The site to be bound mixes greasy and charged surface: a helix carries a tryptophan and leucines among arginines, with loops close by. A binder has to cover the nonpolar side chains while accommodating the positive charges beside them. The target is a polyketide cyclase/dehydrase/lipid transport protein from Actinomycetospora, and the binder is a three-helix miniprotein of 65 residues. All structures and outcomes here are computed predictions that no experiment has checked.

Target sequence, possibly one domain of the protein: MRCEIAVDVDAVPEHVWAVLTDVIRWPAWTSVVREATLVGGGALALHGVVRLHLPRLPERTWRVGEFQTRRRRFTLHGEGLGGGASVRFALSTPEGGGGRTRVVITHERANRWRSALTRLTGRTVDGHLQTLAGDLKEHCETRRRAGIATAVPGASTAS

Starting binder: PGPLEMLQIVLDYYYNEKYEEMSEENRKALRDGMEELKEYMRKGVVLSKDDAAFVREVYEEVRNQ

This is the structural model for those sequences.
Amino acid sequence: MRCEIAVDVDAVPEHVWAVLTDVIRWPAWTSVVREATLVGGGALALHGVVRLHLPRLPERTWRVGEFQTRRRRFTLHGEGLGGGASVRFALSTPEGGGGRTRVVITHERANRWRSALTRLTGRTVDGHLQTLAGDLKEHCETRRRAGIATAVPGASTAS
Amino acid sequence: PGPLEMLQIVLDYYYNEKYEEMSEENRKALRDGMEELKEYMRKGVVLSKDDAAFVREVYEEVRNQ
């Protein structure tokens, strides 16, 4: 089962990337992540391990399977018997460009029964990812409007 | 009931009680999940601890309808 969510953010890709890859700060700007930790600390990187706790869902461990700063994309792989789950974040420049970022979030899960139940019970990761995308947009646009570009959490760790 | 039996009860509940109210997208998702469960039962698949806990949670909600 595959779901794709896209939002356009009125901020430069560098800024959006810095916010997005600072995963331990996600609970500060989105309500759909209660806790986020990097196992071993440091910055998000290939083969890194992220523990995420979402509302009404068990805490889940994700491994970074793709991390490409130049192409501004990364993938989180979740564990599971009978199939895995993956969430990919990819940034690009939308048509018309000029200081804007398109964020595409792609979620895939091999378990068709779980995809069905999450949809039917309103526990969809898709709903959480839609909210995350909207919160990311609002967070980045609010900070840009306030002129606080240098205060972006994680910008110092991404460089 | 075991985790696969609980899952069957939950999927059957949605198919019998809610199917006509669903969008076609949700109907397809339910049908795909029911076919997958048939395969799991035929093969004797054991759900992960995480998957079994999720099934149990939804099963208890359906039971309390």

At the start, binder residues L7, Y40, F54 and V55 gather around target W113, while V10, L11, Y14, M22 and L30 cover target L117 and L120. Acidic binder side chains pair with target R114, R119 and R123. Each variant is made from, and compared with, the baseline, meaning the best design so far.

V55R, in helix 3, is predicted to be very damaging. The valine rests against target W113, and with arginine there the binder cannot be placed with confidence. A long, charged side chain probably fits poorly where a compact nonpolar one meets the indole ring.

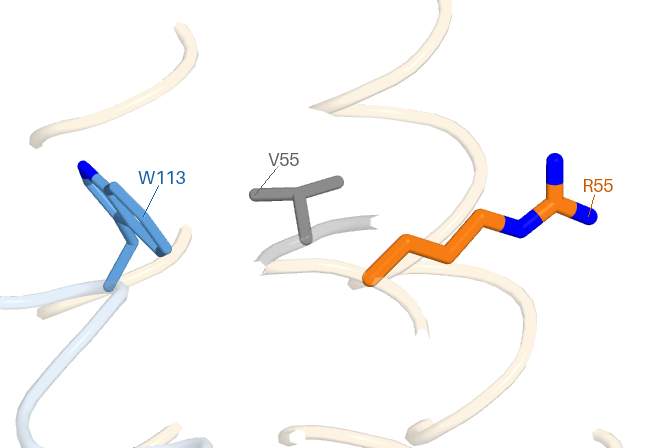
V55R beside target W113, with the variant laid onto the earlier pose; close-ups show the old side chain in gray, the new one in orange and target residues in blue. The close-ups each come from a single predicted structure, whose polar contacts are dashed; the text counts only contacts that most of the models share.

With L30F and E61F together, predicted affinity falls. In the baseline, L30 in helix 2 touches target L120, and E61 in helix 3 forms a salt bridge with target R123. The variant has no reliable binding mode. Crowding at 30 or loss of the ion pair could be responsible.

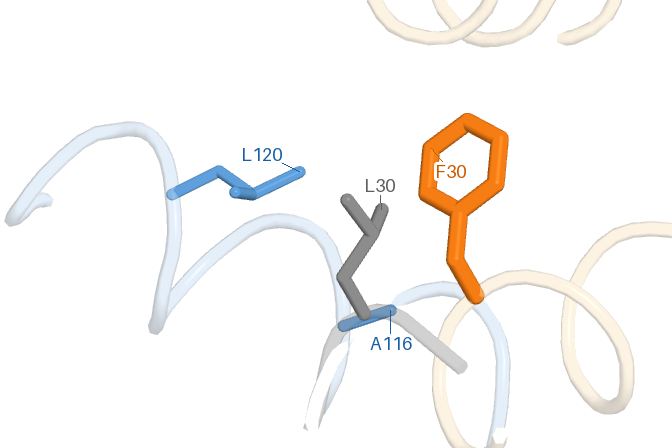
L30F with target A116 and L120.

E25A, in helix 2, is predicted to be tolerated. The glutamate lies against target R119 and pairs with its charge, whereas alanine hardly reaches it. This salt bridge seems to be worth little, as is common when water competes for both charges. The baseline keeps E25.

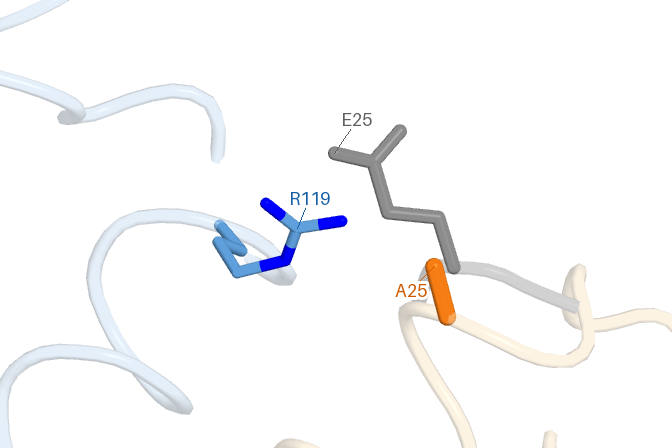
E25A with target R119.

A52V leaves predicted affinity about where it was and is not kept. Neither side chain at this helix 3 position makes lasting contact with the target. Binder D50 picks up a salt bridge to target R60, without evident benefit.

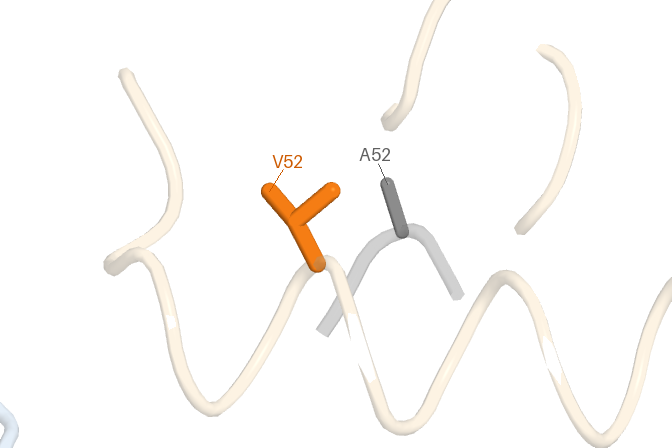
A52V, with no target residue near enough to draw.

L7K, in helix 1, is expected to hurt badly. Leucine forms part of the nonpolar surface around target W113, and the lysine variant's placement is uncertain. The likely cost is that of putting a charge where it would have to shed water.

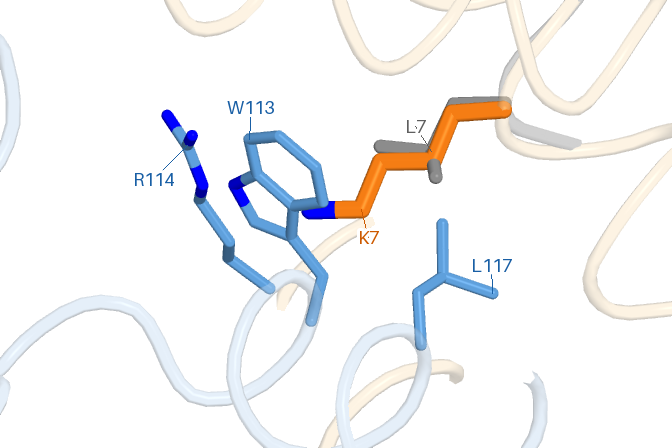
L7K laid onto the earlier pose, with target W113, R114 and L117.

The charge reversal D50R, in helix 3, is predicted to make little difference. A salt bridge with target R114 gives way to contact with target E79, while binder L11, A29 and E36 lose packing against target L117, A116 and W113, respectively. The new contact may offset these losses. The starting design remains the baseline.

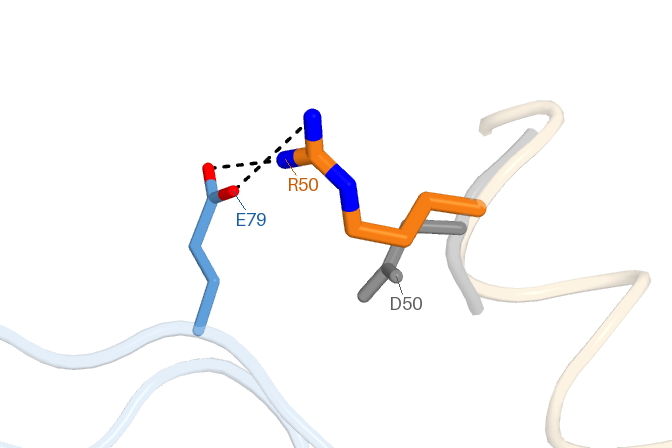
D50R with target E79, the old binder laid onto the new pose.

The variant combining A29L and V46E is predicted to bind better, and it becomes the baseline. In helix 2, alanine touches only target A116, but leucine also reaches R112, S115 and R119. Arginine has a hydrocarbon stem, which makes it a reasonable neighbor for leucine. Loop position 46 goes from no steady contact to grazing target L81. Elsewhere, binder Y14, N26 and Y40 gain packing against target T121, R119 and L81, respectively, and E25 loses its packing against R119. The contacts suggest L29 matters more, but neither change is tested alone.

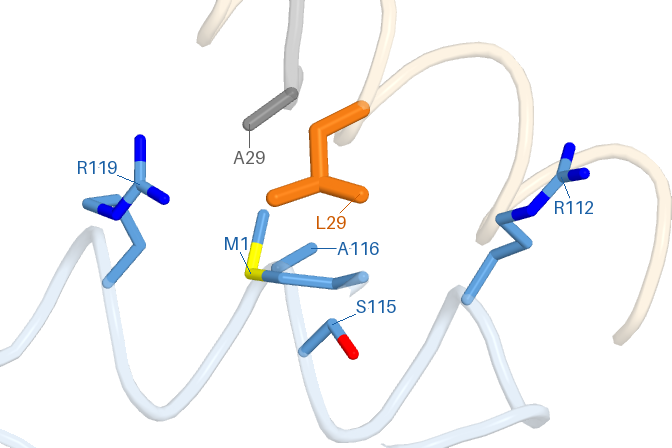
A29L with target M1, R112, S115, A116 and R119.

L7I with F54M makes predicted affinity fall steeply. In this baseline the F54 ring, on helix 3, spans target L57 and P58 in a loop and W113, R114, L117 and T118 in the helix. Methionine retains only T118. Isoleucine at 7 keeps target W113 but loses L117. Both replacements are nonpolar, so shape appears to matter as well as greasiness, although the blame cannot be divided.

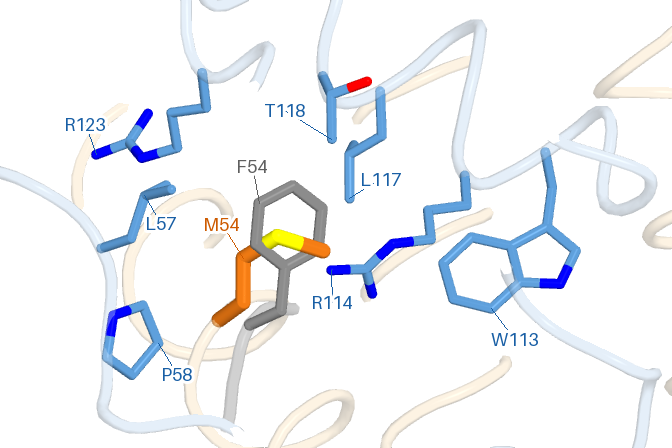
F54M with target L57, P58, W113, R114, L117, T118 and R123.

E25D and E36K, both in helix 2, are predicted to be severely damaging together, and no dependable complex emerges. Baseline E25 pairs with target R119, while E36 hydrogen-bonds to the backbone of target R112 and W113. A carboxylate suits the free backbone NH groups at the start of a helix, and lysine cannot accept their hydrogen bonds. Since E25A was tolerated earlier, E36K is the likelier cause.

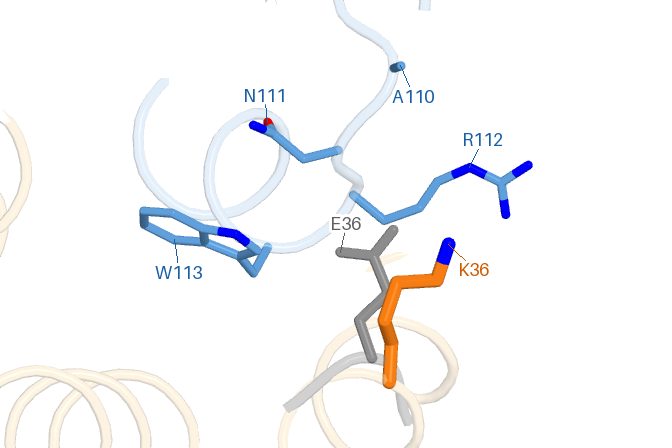
E36K laid onto the earlier pose, with target A110, N111, R112 and W113.

A variant carrying Y40L and V58R is predicted to bind worse. The helix 2 tyrosine contacts target L81, G82 and W113 and hydrogen-bonds to the G82 backbone, whereas leucine only brushes W113. In helix 3, valine lightly touches target T121 and R123, and arginine brings a like charge against R123. Either could explain the decline, which comes despite new salt bridges from binder D50 to target R60 and R114.

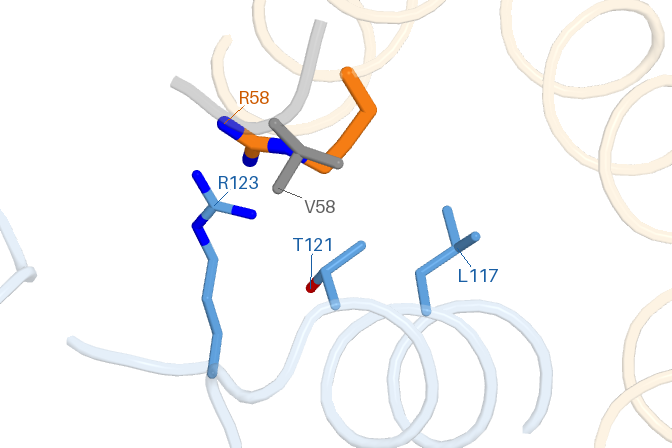
V58R with target L117, T121 and R123.

D32W, in helix 2, is expected to hurt. Tryptophan still lies against target R112 but cannot make the aspartate's salt bridge, and binder Y40 and V45 lose their packing against target L81. Added surface apparently does not make up for these losses.

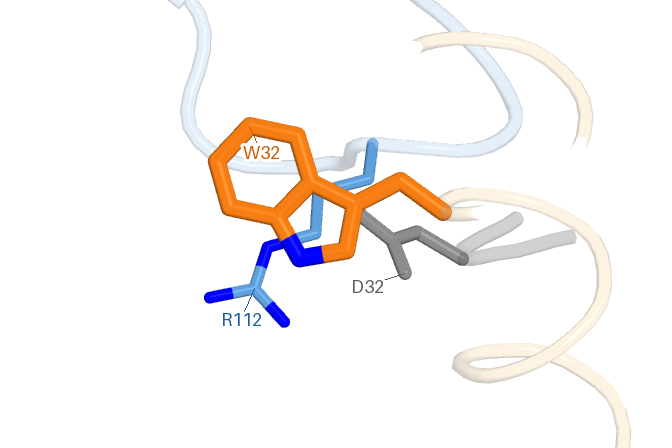
D32W with target R112.

Predicted affinity falls sharply with G33L. This helix 2 glycine just touches target R112 and W113, and the leucine variant finds no convincing position on the target. Glycine probably lets the two helices approach closely, so sparse contacts need not mean spare room.

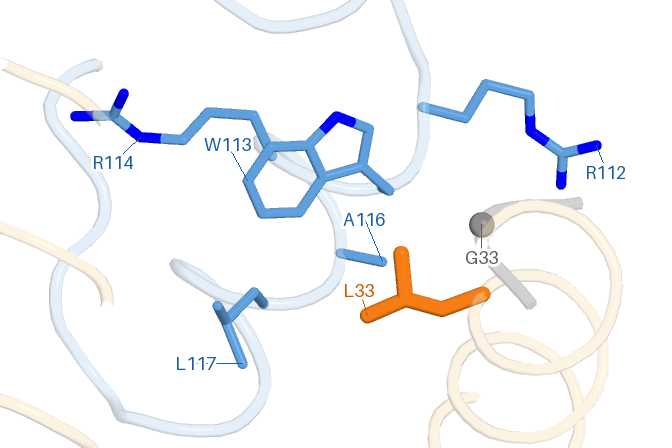
G33L with target R112, W113, R114, A116 and L117.

L29Y plus L30Y is predicted to bind much worse. Y29 keeps target S115 and R119 and reaches M1, but gives up R112 and A116. Y30 still meets target L120. Binder L11, N26 and Y40 also lose interactions, suggesting that one or both rings are too bulky for the helix to sit as before.

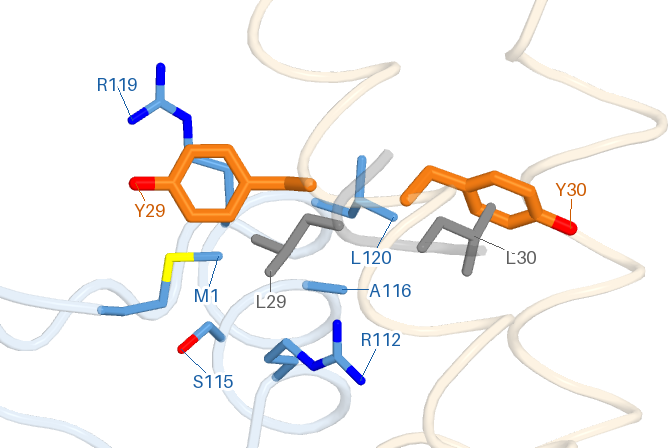
L29Y and L30Y with target M1, R112, S115, A116, R119 and L120.

Pairing L7M with F54D is expected to hurt greatly. Baseline L7 and F54 both contact target W113 and L117, and the variant's pose is too uncertain to interpret. Trading a broad ring for a small charge in a largely nonpolar setting is the more obvious liability, though methionine may contribute.

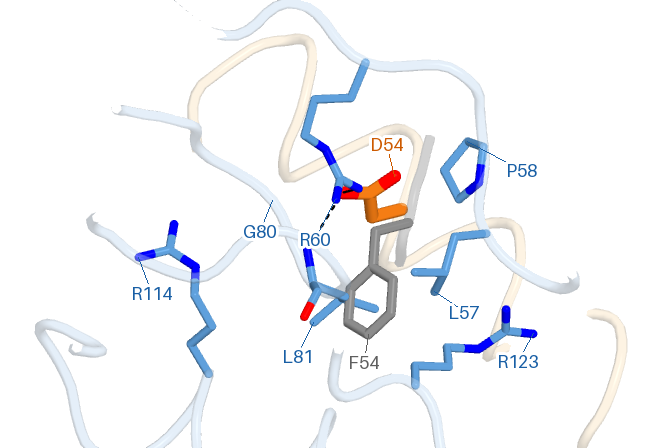
F54D with target L57, P58, R60, G80, L81, R114 and R123.

G33M is predicted to be highly damaging. The glycine's light contact with target R112 and W113 gives way to an unreliable placement of the whole binder. Flexible, unbranched methionine fails as leucine does, which supports a simple lack of space.

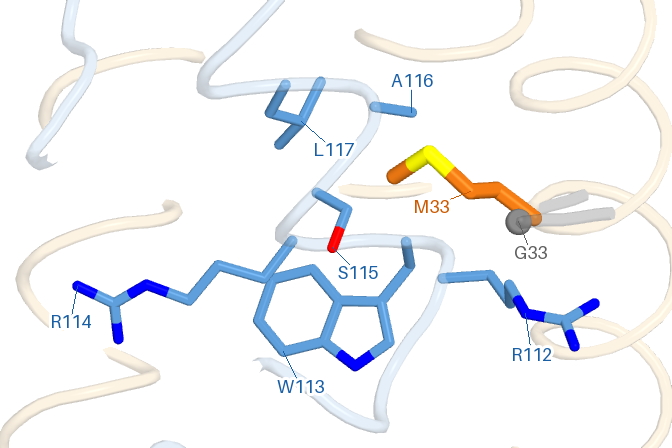
G33M laid onto the earlier pose, with target R112 through L117.

With L11K and D50K, predicted affinity falls a long way, and no trustworthy pose remains. In the baseline, L11 in helix 1 covers target L117, while D50 touches target R60 and hydrogen-bonds to the T61 backbone. A charge against L117 is a plausible cause. The earlier tolerance of D50R does not clear D50K, because position 50 had different contacts then.

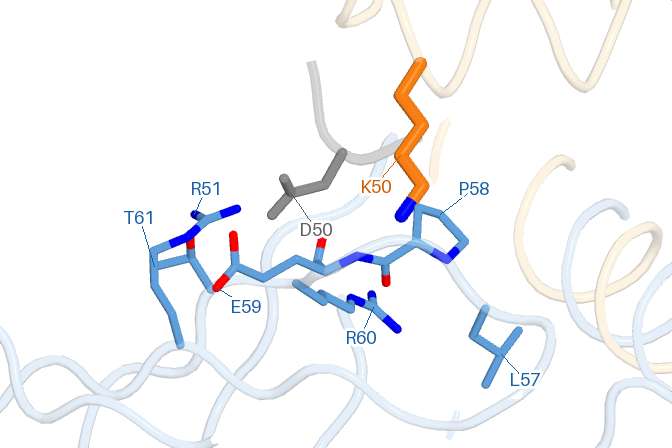
D50K laid onto the earlier pose, with target R51 and L57 through T61.

E57T, in helix 3, is predicted to be advantageous and is carried forward. Glutamate lies against target P58 and forms a salt bridge with R123, whereas threonine only skims target R56, P58 and R123. Binder Y40 also loses its hydrogen bond to target G82, and binder E61 its salt bridge to target R56. These contacts do not explain the gain.

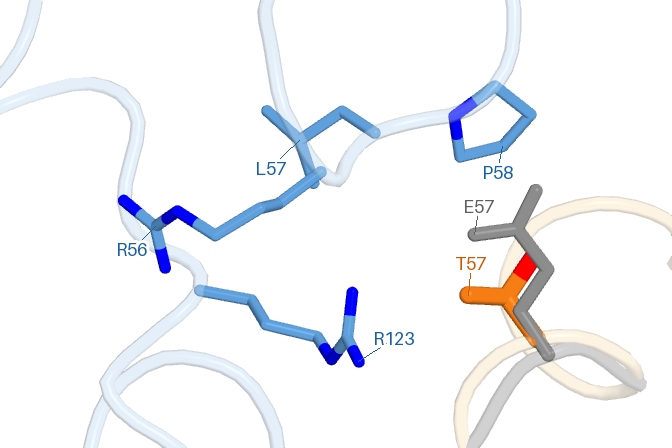
E57T with target R56, L57, P58 and R123.

The V10W and E61W variant is predicted to bind far worse than this new baseline. In helix 1, valine touches target L117, and tryptophan adds L120 and T121. At 61, a salt bridge with target R123 becomes packing against T121 and R123. Binder Y14 and Y40 gain hydrogen bonds to the target backbone, but D32 loses its ion pair with target R112. The large rings may strain the fit even as they add contacts.

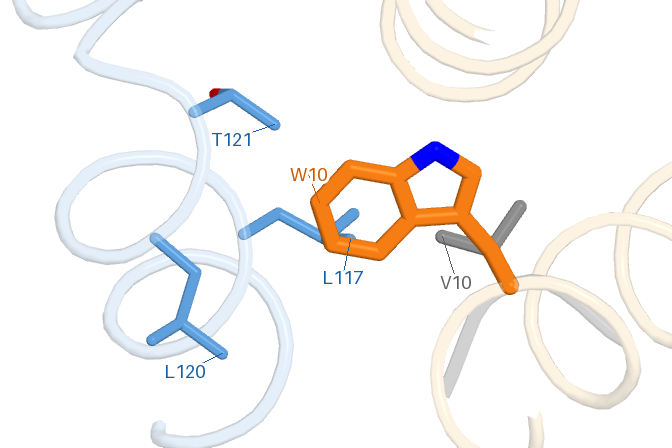
V10W with target L117, L120 and T121.

T57L is expected to help, and it is kept. Where threonine makes only glancing contact, leucine settles against target P58 and R123. Its longer nonpolar side chain probably suits the proline ring and the arginine stem, without the cost of stripping water from the original glutamate.

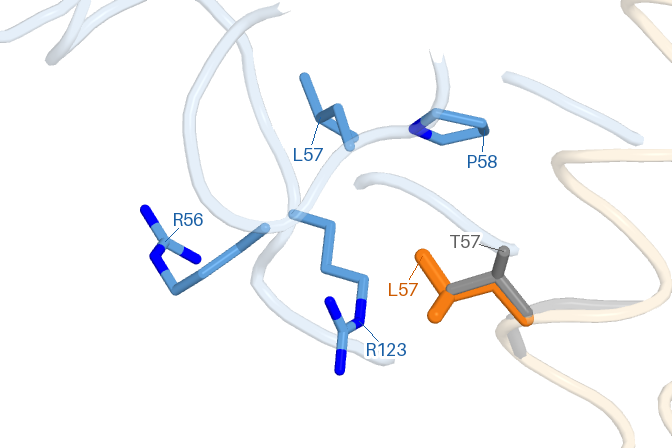
Binder change T57L with the target's R56, L57, P58 and R123.

That variant is the best design overall. It differs from the start by A29L, V46E and E57L, is predicted to bind far better, and has a confidently modelled interface.

Final binder: PGPLEMLQIVLDYYYNEKYEEMSEENRKLLRDGMEELKEYMRKGVELSKDDAAFVRLVYEEVRNQ

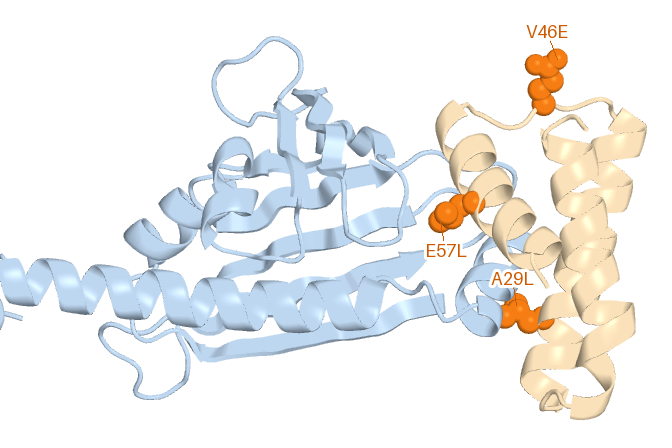
The final complex, with the target in pale blue, the binder in pale orange and side chains that differ from the start as orange spheres.

The predictions favor a closely fitted nonpolar face over target W113, L117 and L120, built from binder L7, V10, L11, Y14 and V55. Aromatic F54 and Y40 link the target helix to its neighboring loops and seem worth keeping, although each was changed only alongside another residue. Leucine is favored at binder position 57, against target P58 and R123, and probably at 29, where the evidence is shared with V46E. Position 33 appears to need the close approach that glycine allows.

Around this face, the predictions favor keeping binder E36 at the start of the target helix and D32 beside target R112. Other salt bridges look dispensable, including those first made by binder E25, D50 and E57, so a nearby arginine does not always call for an acid. What they disfavor is positive charge against target W113, a bulky side chain at 33, and the large aromatic replacements tried, mostly in pairs, at 10, 29, 30, 32 and 61.